Editing a nanobody against a PilZ domain-containing protein

The starting design is a nanobody that sits against the strands and neighbouring loops of its target, a PilZ domain-containing protein. No experiment stands behind the structures or binding outcomes here; all are predictions.

Target sequence: MIEKRAAQRHRVFKGGTITFESSGISCTVRNMSAGGAAIDLDTPVTLPQSFTLSIARDDFVRNCRTVWRSDKRVGLAFVQ

Starting nanobody: DVQLVESGGGLVNPGGSLRLSCAASGRSISDILMGWFRQAPGKEREFVVAIDTKGKTYDAVSLEGRFTISRDNAKNTVYLQINSLRPEDTAVYYCASTDDGDFDFGDQESGDWYWGQGTLVTVSS

Backbone model:
């Protein structure tokens, strides 16, 4: 009996910035784990497959890829 | 508590279509998020599509729109329409639900998810 677990997910509700190419857009990070996050965008914007999420208050910067989406909510995975 | 029972799986030819059903009981599907996941042999379970209480849909990016969720509140049932079936779509398909507003479909193990038993879809190669 081996249970596979993602890292524990925390509700955070922090402001963040999505950066790709020369653009930066604001988001709200709803919850987060070591492997990924769910975010809300202020406006429905199509994100590329790869981008950077930063949370300035936490000195957090990670490369990300999209996993799932709706018009304003996006699930992302952190990449190396 | 909610109980979820999937049906409609089977053997299909490539390029075909299939509709799966998930009958819910114990809760109204109008009050909870309903979704579909799948687990191919030797792989981890992955998110396919979901629909929330307001009818907004959520899609796995990698599946490129070949999967459509719909619901019939009067029958307390959600459906998964699978089009343009490919051999790599062979998997056990699971219905799932959550009432946690902080869902992340990429991390199904850390939420309050309820799962059906699954229905097998086999696409001949």
């Amino acid at each position: 009996m081996i249970e596979k677990r993602a890292a524990q997910r925390h509700r955070v509700f922090k402001g963040g910035t999505i950066t790709f190419e020369s653009s930066g857009i604001s988001c709200t990070v709803r919850n987060m784990s070591a492997g990924g996050a769910a975010i809300d965008l202020d406006t429905p914007v199509t994100l590329p497959q790869s981008f950077t999420l930063s949370i300035a208050r936490d000195d957090f910067v990670r490369n990300c890829r999209t996993v799932w989406r709706s018009d304003k909510r996006v699930g992302l995975a952190f990449v190396q | 508590d909610v109980q979820l029972v999937e049906s409609g799986g089977g053997l299909v030819n490539p390029g075909g279509s299939l509709r799966l059903s998930c009958a819910a009981s114990g809760r109204s599907i109008s009050d909870i998020l309903m979704g579909w996941f799948r687990q191919a042999p030797g792989k981890e379970r992955e998110f396919v599509v979901a629909i929330d209480t307001k009818g907004k849909t959520y899609d796995a990016v990698s599946l490129e729109g070949r999967f459509t969720i719909s619901r019939d509140n009067a029958k307390n049932t959600v459906y998964l329409q699978i089009n343009s079936l490919r051999p790599e779509d062979t998997a056990v398909y699971y219905c799932a639900s959550t009432d946690d507003g902080d869902f992340d479909f990429g991390d199904q193990e850390s939420g309050d998810w309820y799962w059906g038993q699954g229905t097998l879809v086999t696409v001949s190669s």

Numbering runs sequentially along each chain, not by an antibody scheme. The interface centres on target W68, which is surrounded by binder F47 and V61 from the framework, Y58 from the CDR2 loop, and D104 and F105 from the CDR3 loop. Binder D59 and V61 hydrogen-bond, backbone to backbone, with target R69 and V67 respectively. Binder K56 forms a salt bridge with target D71, while binder D104 and D107 pair with target R9.

Each trial edits the baseline, the best design so far. Edits always refer to binder residues.

Trial 1 makes D59Q and D107T, which the model says leave binding about the same. Q59 keeps the bond to target R69, as expected for a contact between backbones. T107 gives up the salt bridge to target R9 and only grazes A6, so that bridge appears dispensable in this setting. Neither edit is kept.

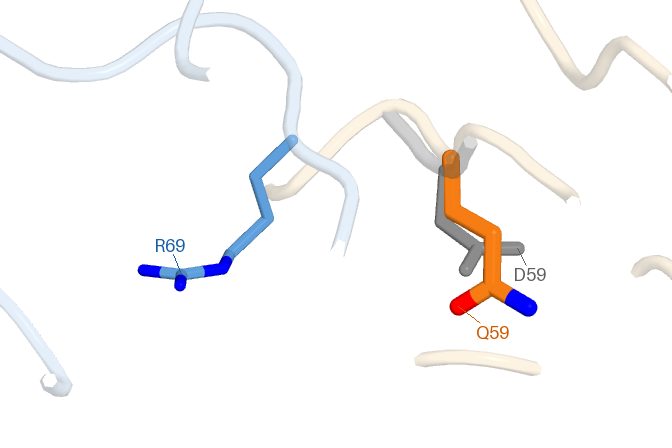
D59Q beside target R69, with the old side chain gray, the new one orange and target residues blue. These views use one predicted model apiece and draw its polar contacts as dashes; the text counts only contacts that most of the models share.

Trial 2 makes D59N and D102S. Modelled with the target, this variant is seemingly a far weaker binder, and it is dropped. D102 lies against target R11 in the baseline, so serine removes a negative charge beside a positive one. That is a plausible cost, but the variant cannot be placed reliably enough to read its contacts.

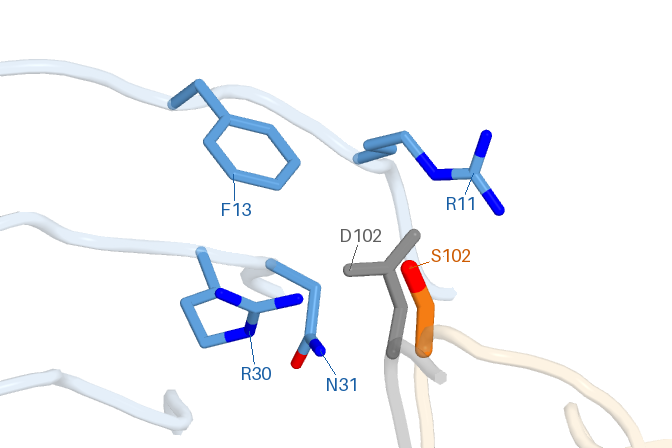
D102S, laid onto the earlier design's pose, with target R11, F13, R30 and N31.

Trial 3 makes D104E and D107E, and the variant is predicted to bind less strongly than the baseline, which stays. Both aspartates pair with target R9, and D104 also hydrogen-bonds to target W68. Glutamate keeps the charge but adds a carbon, suggesting that reach matters at one or both positions. The new arrangement is too uncertain to confirm this.

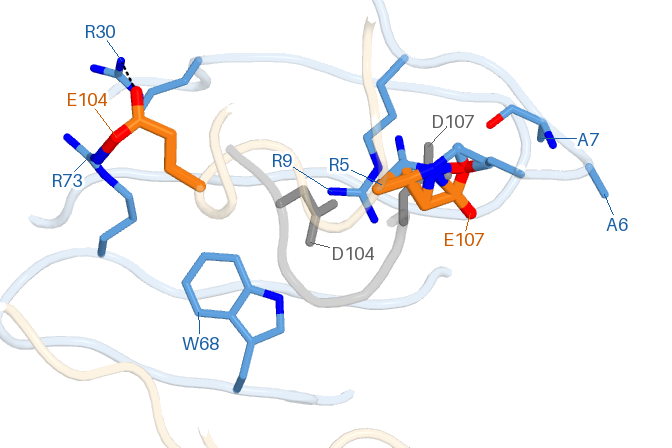
D104E and D107E with target residues including R9, R30, W68 and R73.

In trial 4, with Y58E and D107G introduced, predicted affinity falls sharply. An aromatic ring resting on target W68 and S70 becomes a charged chain, and the side chain pairing with target R9 disappears. No dependable pose emerges. Since trial 1 tolerates losing D107, the missing ring is the likelier cause, though glycine could also loosen CDR3. Both edits are discarded.

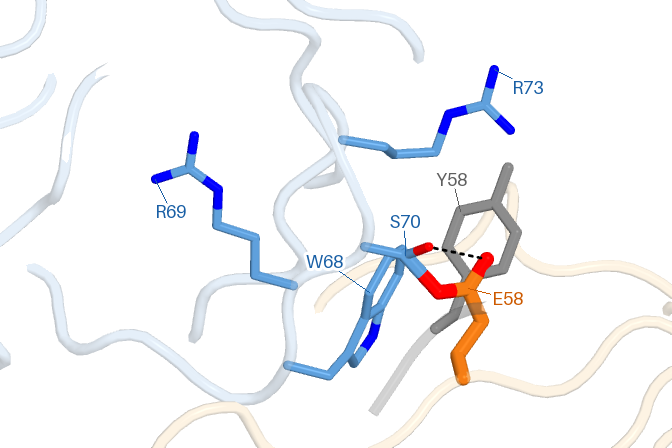
Y58E with target W68, R69, S70 and R73.

Introduced in trial 5, K56A and F105W give a computed affinity that is roughly conserved. A56 loses the salt bridge to target D71, and W105 trades packing against target W68 for a backbone hydrogen bond. The binder shifts, bringing its R45 and W113 to target E3 and its D100 to target R9. These gains may offset the losses. The baseline is unchanged.

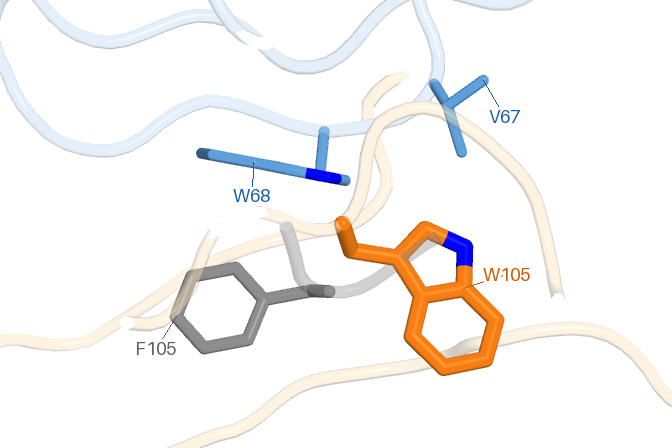
F105W with target V67 and W68.

Trial 6 makes K56R and D59N, which the model says strengthen the interface. The longer R56 keeps the salt bridge to target D71 and the packing on S70, and also reaches K72. N59 preserves the backbone bond to target R69, although binder T57 loses its bond to target S70. Arginine's reach may help, but neither edit is tested alone. Both enter the baseline, and the tolerance of D59N here points to D102S as the problem in trial 2.

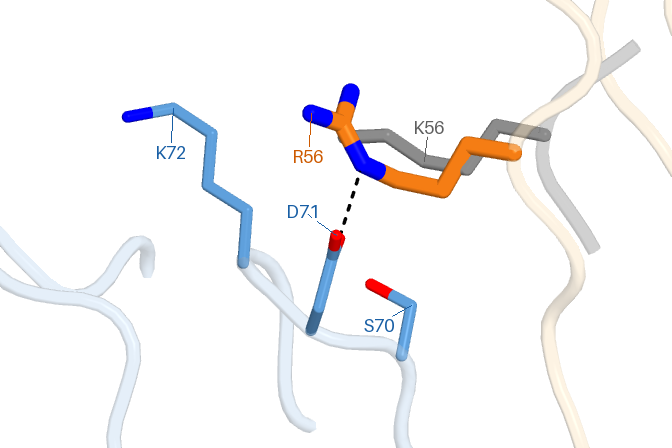
K56R with target S70, D71 and K72.

Trial 7 makes D104N and G106N, and the modelled variant is seemingly a stronger binder. N104 retains the hydrogen bond to target W68 and now packs against both W68 and A38. N106 only brushes target V67 and W68. A neutral amide of aspartate's size may settle more easily against these nonpolar surfaces, while replacing glycine may steady the loop. Both edits are carried forward.

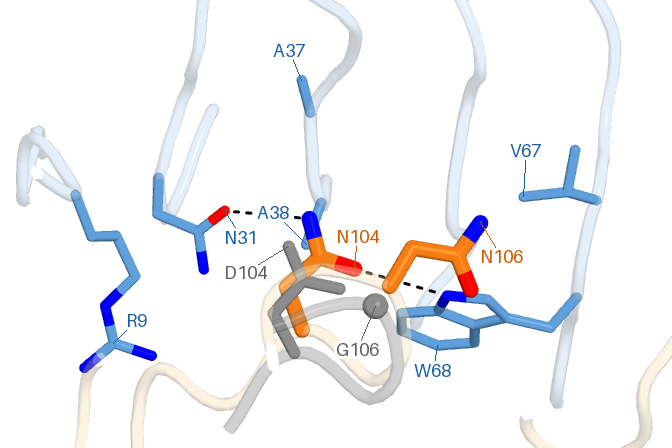
D104N and G106N with target R9, N31, A37, A38, V67 and W68.

Trial 8 makes N106V and E109R, and the variant is expected to bind less strongly than the baseline. V106 gains packing on target V67, but R109 puts a positive charge near the target's basic K4 and R5. Elsewhere, binder D100 loses its salt bridge to target R11, and binder G101 and F103 lose contacts with target R73. The disturbance along CDR3 seems to outweigh the local gain, and neither edit stays.

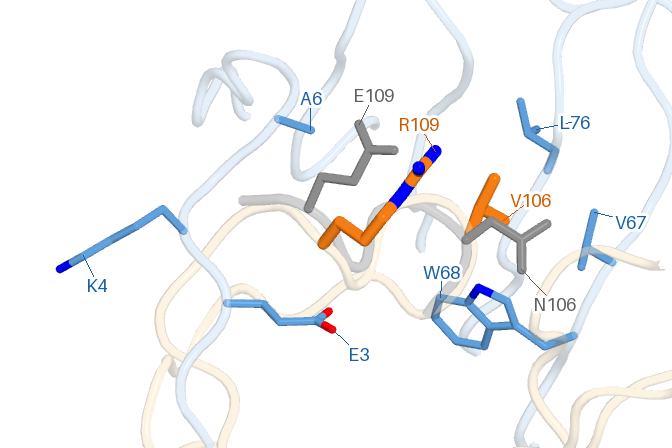
N106V and E109R, with the old binder laid onto the new pose, near target E3, K4, A6, V67 and W68.

In trial 9, with G101Q and D102Y introduced, predicted affinity drops steeply. G101's backbone bonds to target R30 and R73 vanish. Y102 lies against target R11 and N31, but cannot replace aspartate's salt bridges to R11 and R30. Together with trial 2, this suggests that the arginine-rich patch favors an acid, although Q101 may share the blame. The baseline stands.

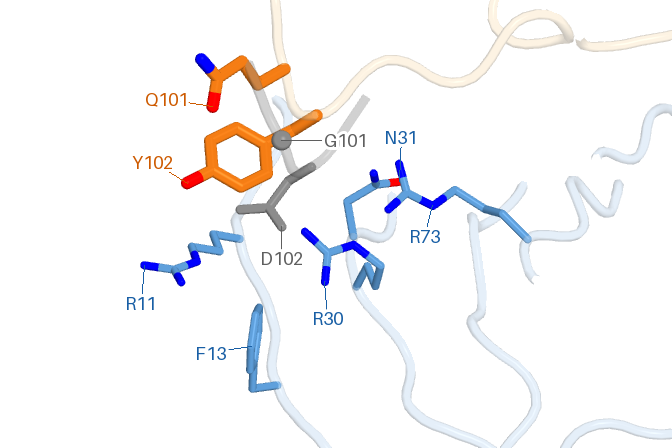
G101Q and D102Y with target R11, F13, R30, N31 and R73.

Introduced in trial 10, F103Y and F105W give a computed affinity that is badly compromised. F103 packs against target R73 and makes a backbone bond to it, whereas Y103 merely skims target N31 and W68. W105 still rests on target W68, but binder R56 loses its bridge to target D71. Because F105W is tolerated in trial 5, the added hydroxyl at 103 is the stronger suspect, though the backgrounds differ. Both edits are dropped.

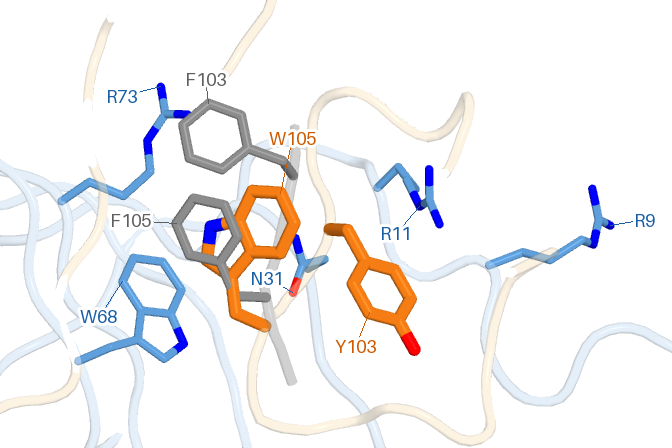
F103Y and F105W with target R9, R11, N31, W68 and R73.

Trial 11 makes G101T and Q108T, which the model says strengthen binding. T101 keeps the backbone bond to target R73 but not the one to R30, and position 108 has no lasting target contact before or after. The contacts do not explain the gain, though branched threonines might favor a useful loop shape. Both edits join the baseline.

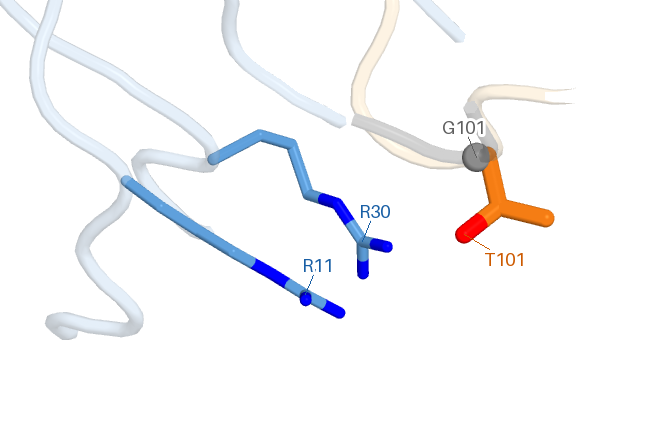
G101T with target R11 and R30.

Trial 12 makes N59Q and D107Y. In the modelled complex, this variant is seemingly a weaker binder. Q59 holds the backbone bond to target R69, as in trial 1. Y107 loses aspartate's salt bridge, hydrogen bond and packing with target R9, finds no steady partner, and the binder shifts. That loss or the ring's bulk probably accounts for the decline. Neither edit is kept.

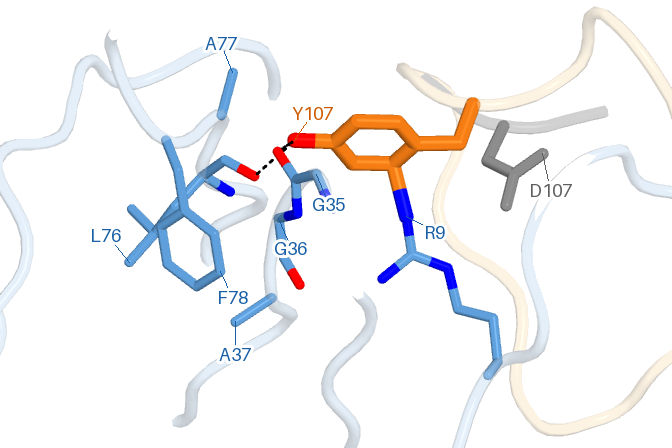
D107Y, with the old binder laid onto the new pose, near target residues including R9, G35, A37 and A77.

Trial 13 makes D102E and N104H, and the variant is predicted to bind far less strongly than the baseline, which stays. E102 bridges to target R11, R30 and now R73, but loses the backbone bond to N31. The larger H104 contacts target R9 and N31 while leaving A38 and W68. The binder moves, losing F47's packing on target W68 and R56's bridge to target D71. An added salt bridge apparently cannot make up for a poorer overall fit.

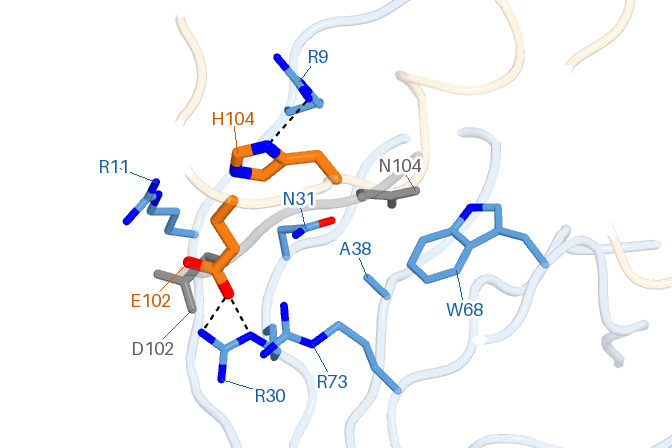
D102E and N104H with target R9, R11, R30, N31, A38, W68 and R73.

In trial 14, with F103W and N106I introduced, computed affinity falls a long way. W103 leaves target R73 for N31 and W68. I106 exchanges a hydrogen bond to target W68 for packing on G35, V67 and A77. The pose changes, and binder R56 loses its hold on target D71 and K72. The new side chains may find their contacts at the expense of CDR2. Both are discarded.

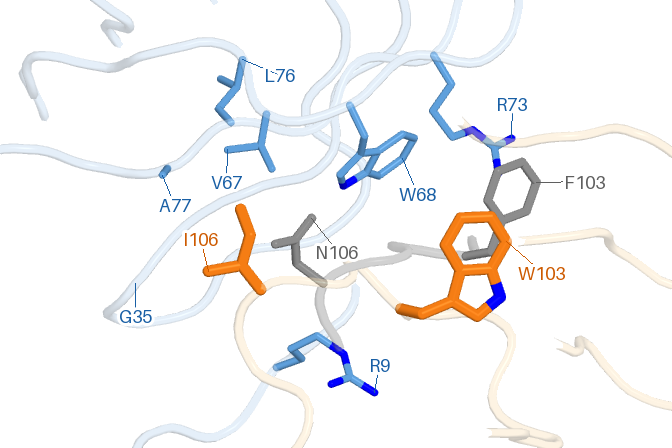
F103W and N106I with target residues including G35, V67, W68, R73 and A77.

Introduced in trial 15, T57V and Y58W give a predicted affinity that is greatly reduced. V57 gains a backbone bond to target S70, and W58 reaches target R73 while still touching W68 and S70. However, binder R56 loses its contacts with target D71 and K72, and binder V61 stops packing on target R69. The larger ring may displace its neighbours, though valine's part cannot be separated. The baseline stands.

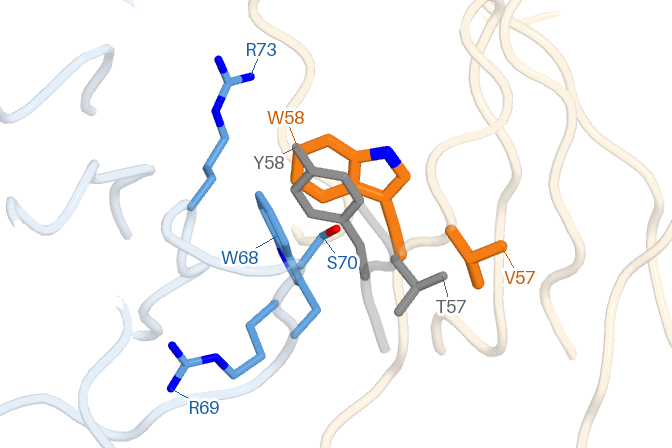
T57V and Y58W with target W68, R69, S70 and R73.

Trial 16 makes N104L and D107Q, which the model says weaken the interface severely. L104 packs against target R9, A37 and A38 and makes a backbone bond to W68, but lacks asparagine's amide and loses the bond to N31. Q107 leaves target R9 for V67. As the binder shifts, its R56 parts from target D71 and approaches the like-charged target R73. The original polar side chains may help hold the binder in register, and they are retained.

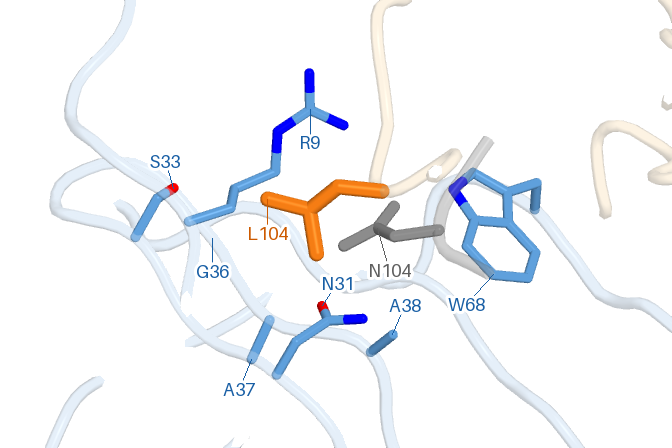
N104L with target residues including R9, N31, A37, A38 and W68.

The overall best is the design from trial 11, carrying K56R, D59N, G101T, D104N, G106N and Q108T. It is predicted to bind far better than the start, with moderate confidence in its modelled interface.

Final nanobody: DVQLVESGGGLVNPGGSLRLSCAASGRSISDILMGWFRQAPGKEREFVVAIDTKGRTYNAVSLEGRFTISRDNAKNTVYLQINSLRPEDTAVYYCASTDDTDFNFNDTESGDWYWGQGTLVTVSS

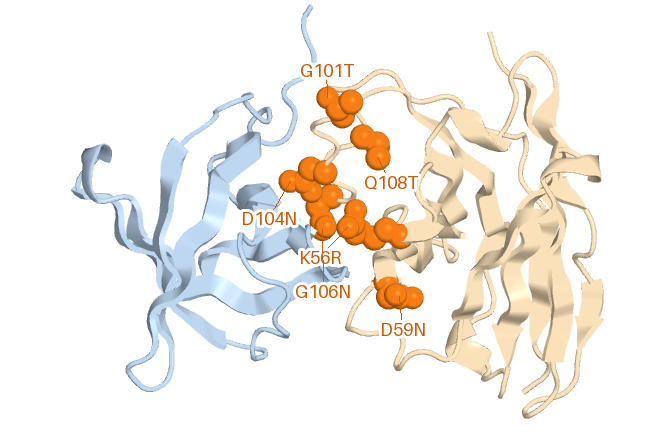
The whole final complex, with the target pale blue, the binder pale orange and side chains that differ from the start as orange spheres.

The predictions favor a binder that surrounds target W68 with F47, Y58, V61 and F105, and pairs its backbone at 59 and 61 with the target strand. Position 59 accepts several polar side chains, while arginine at 56 suits target D71 and its loop. In CDR3, they favor aspartate at 102 for target R11 and R30, phenylalanine at 103 against target R73, and small neutral amides at 104 and 106 beside target W68. Acids at 107 and 109 complement target R9 and R5, although the one at 107 is dispensable in trial 1. The threonine pair at 101 and 108 helps for reasons the contacts leave open.

Because the edits come in pairs, these individual preferences remain inferences. The predictions argue against removing or lengthening the acid at 102, enlarging 103 or 104, replacing the tyrosine at 58, or putting a hydrophobic side chain at 106. Above all, they disfavor new local contacts that come at the cost of the wider fit, a trade repeatedly marked by binder R56 parting from target D71.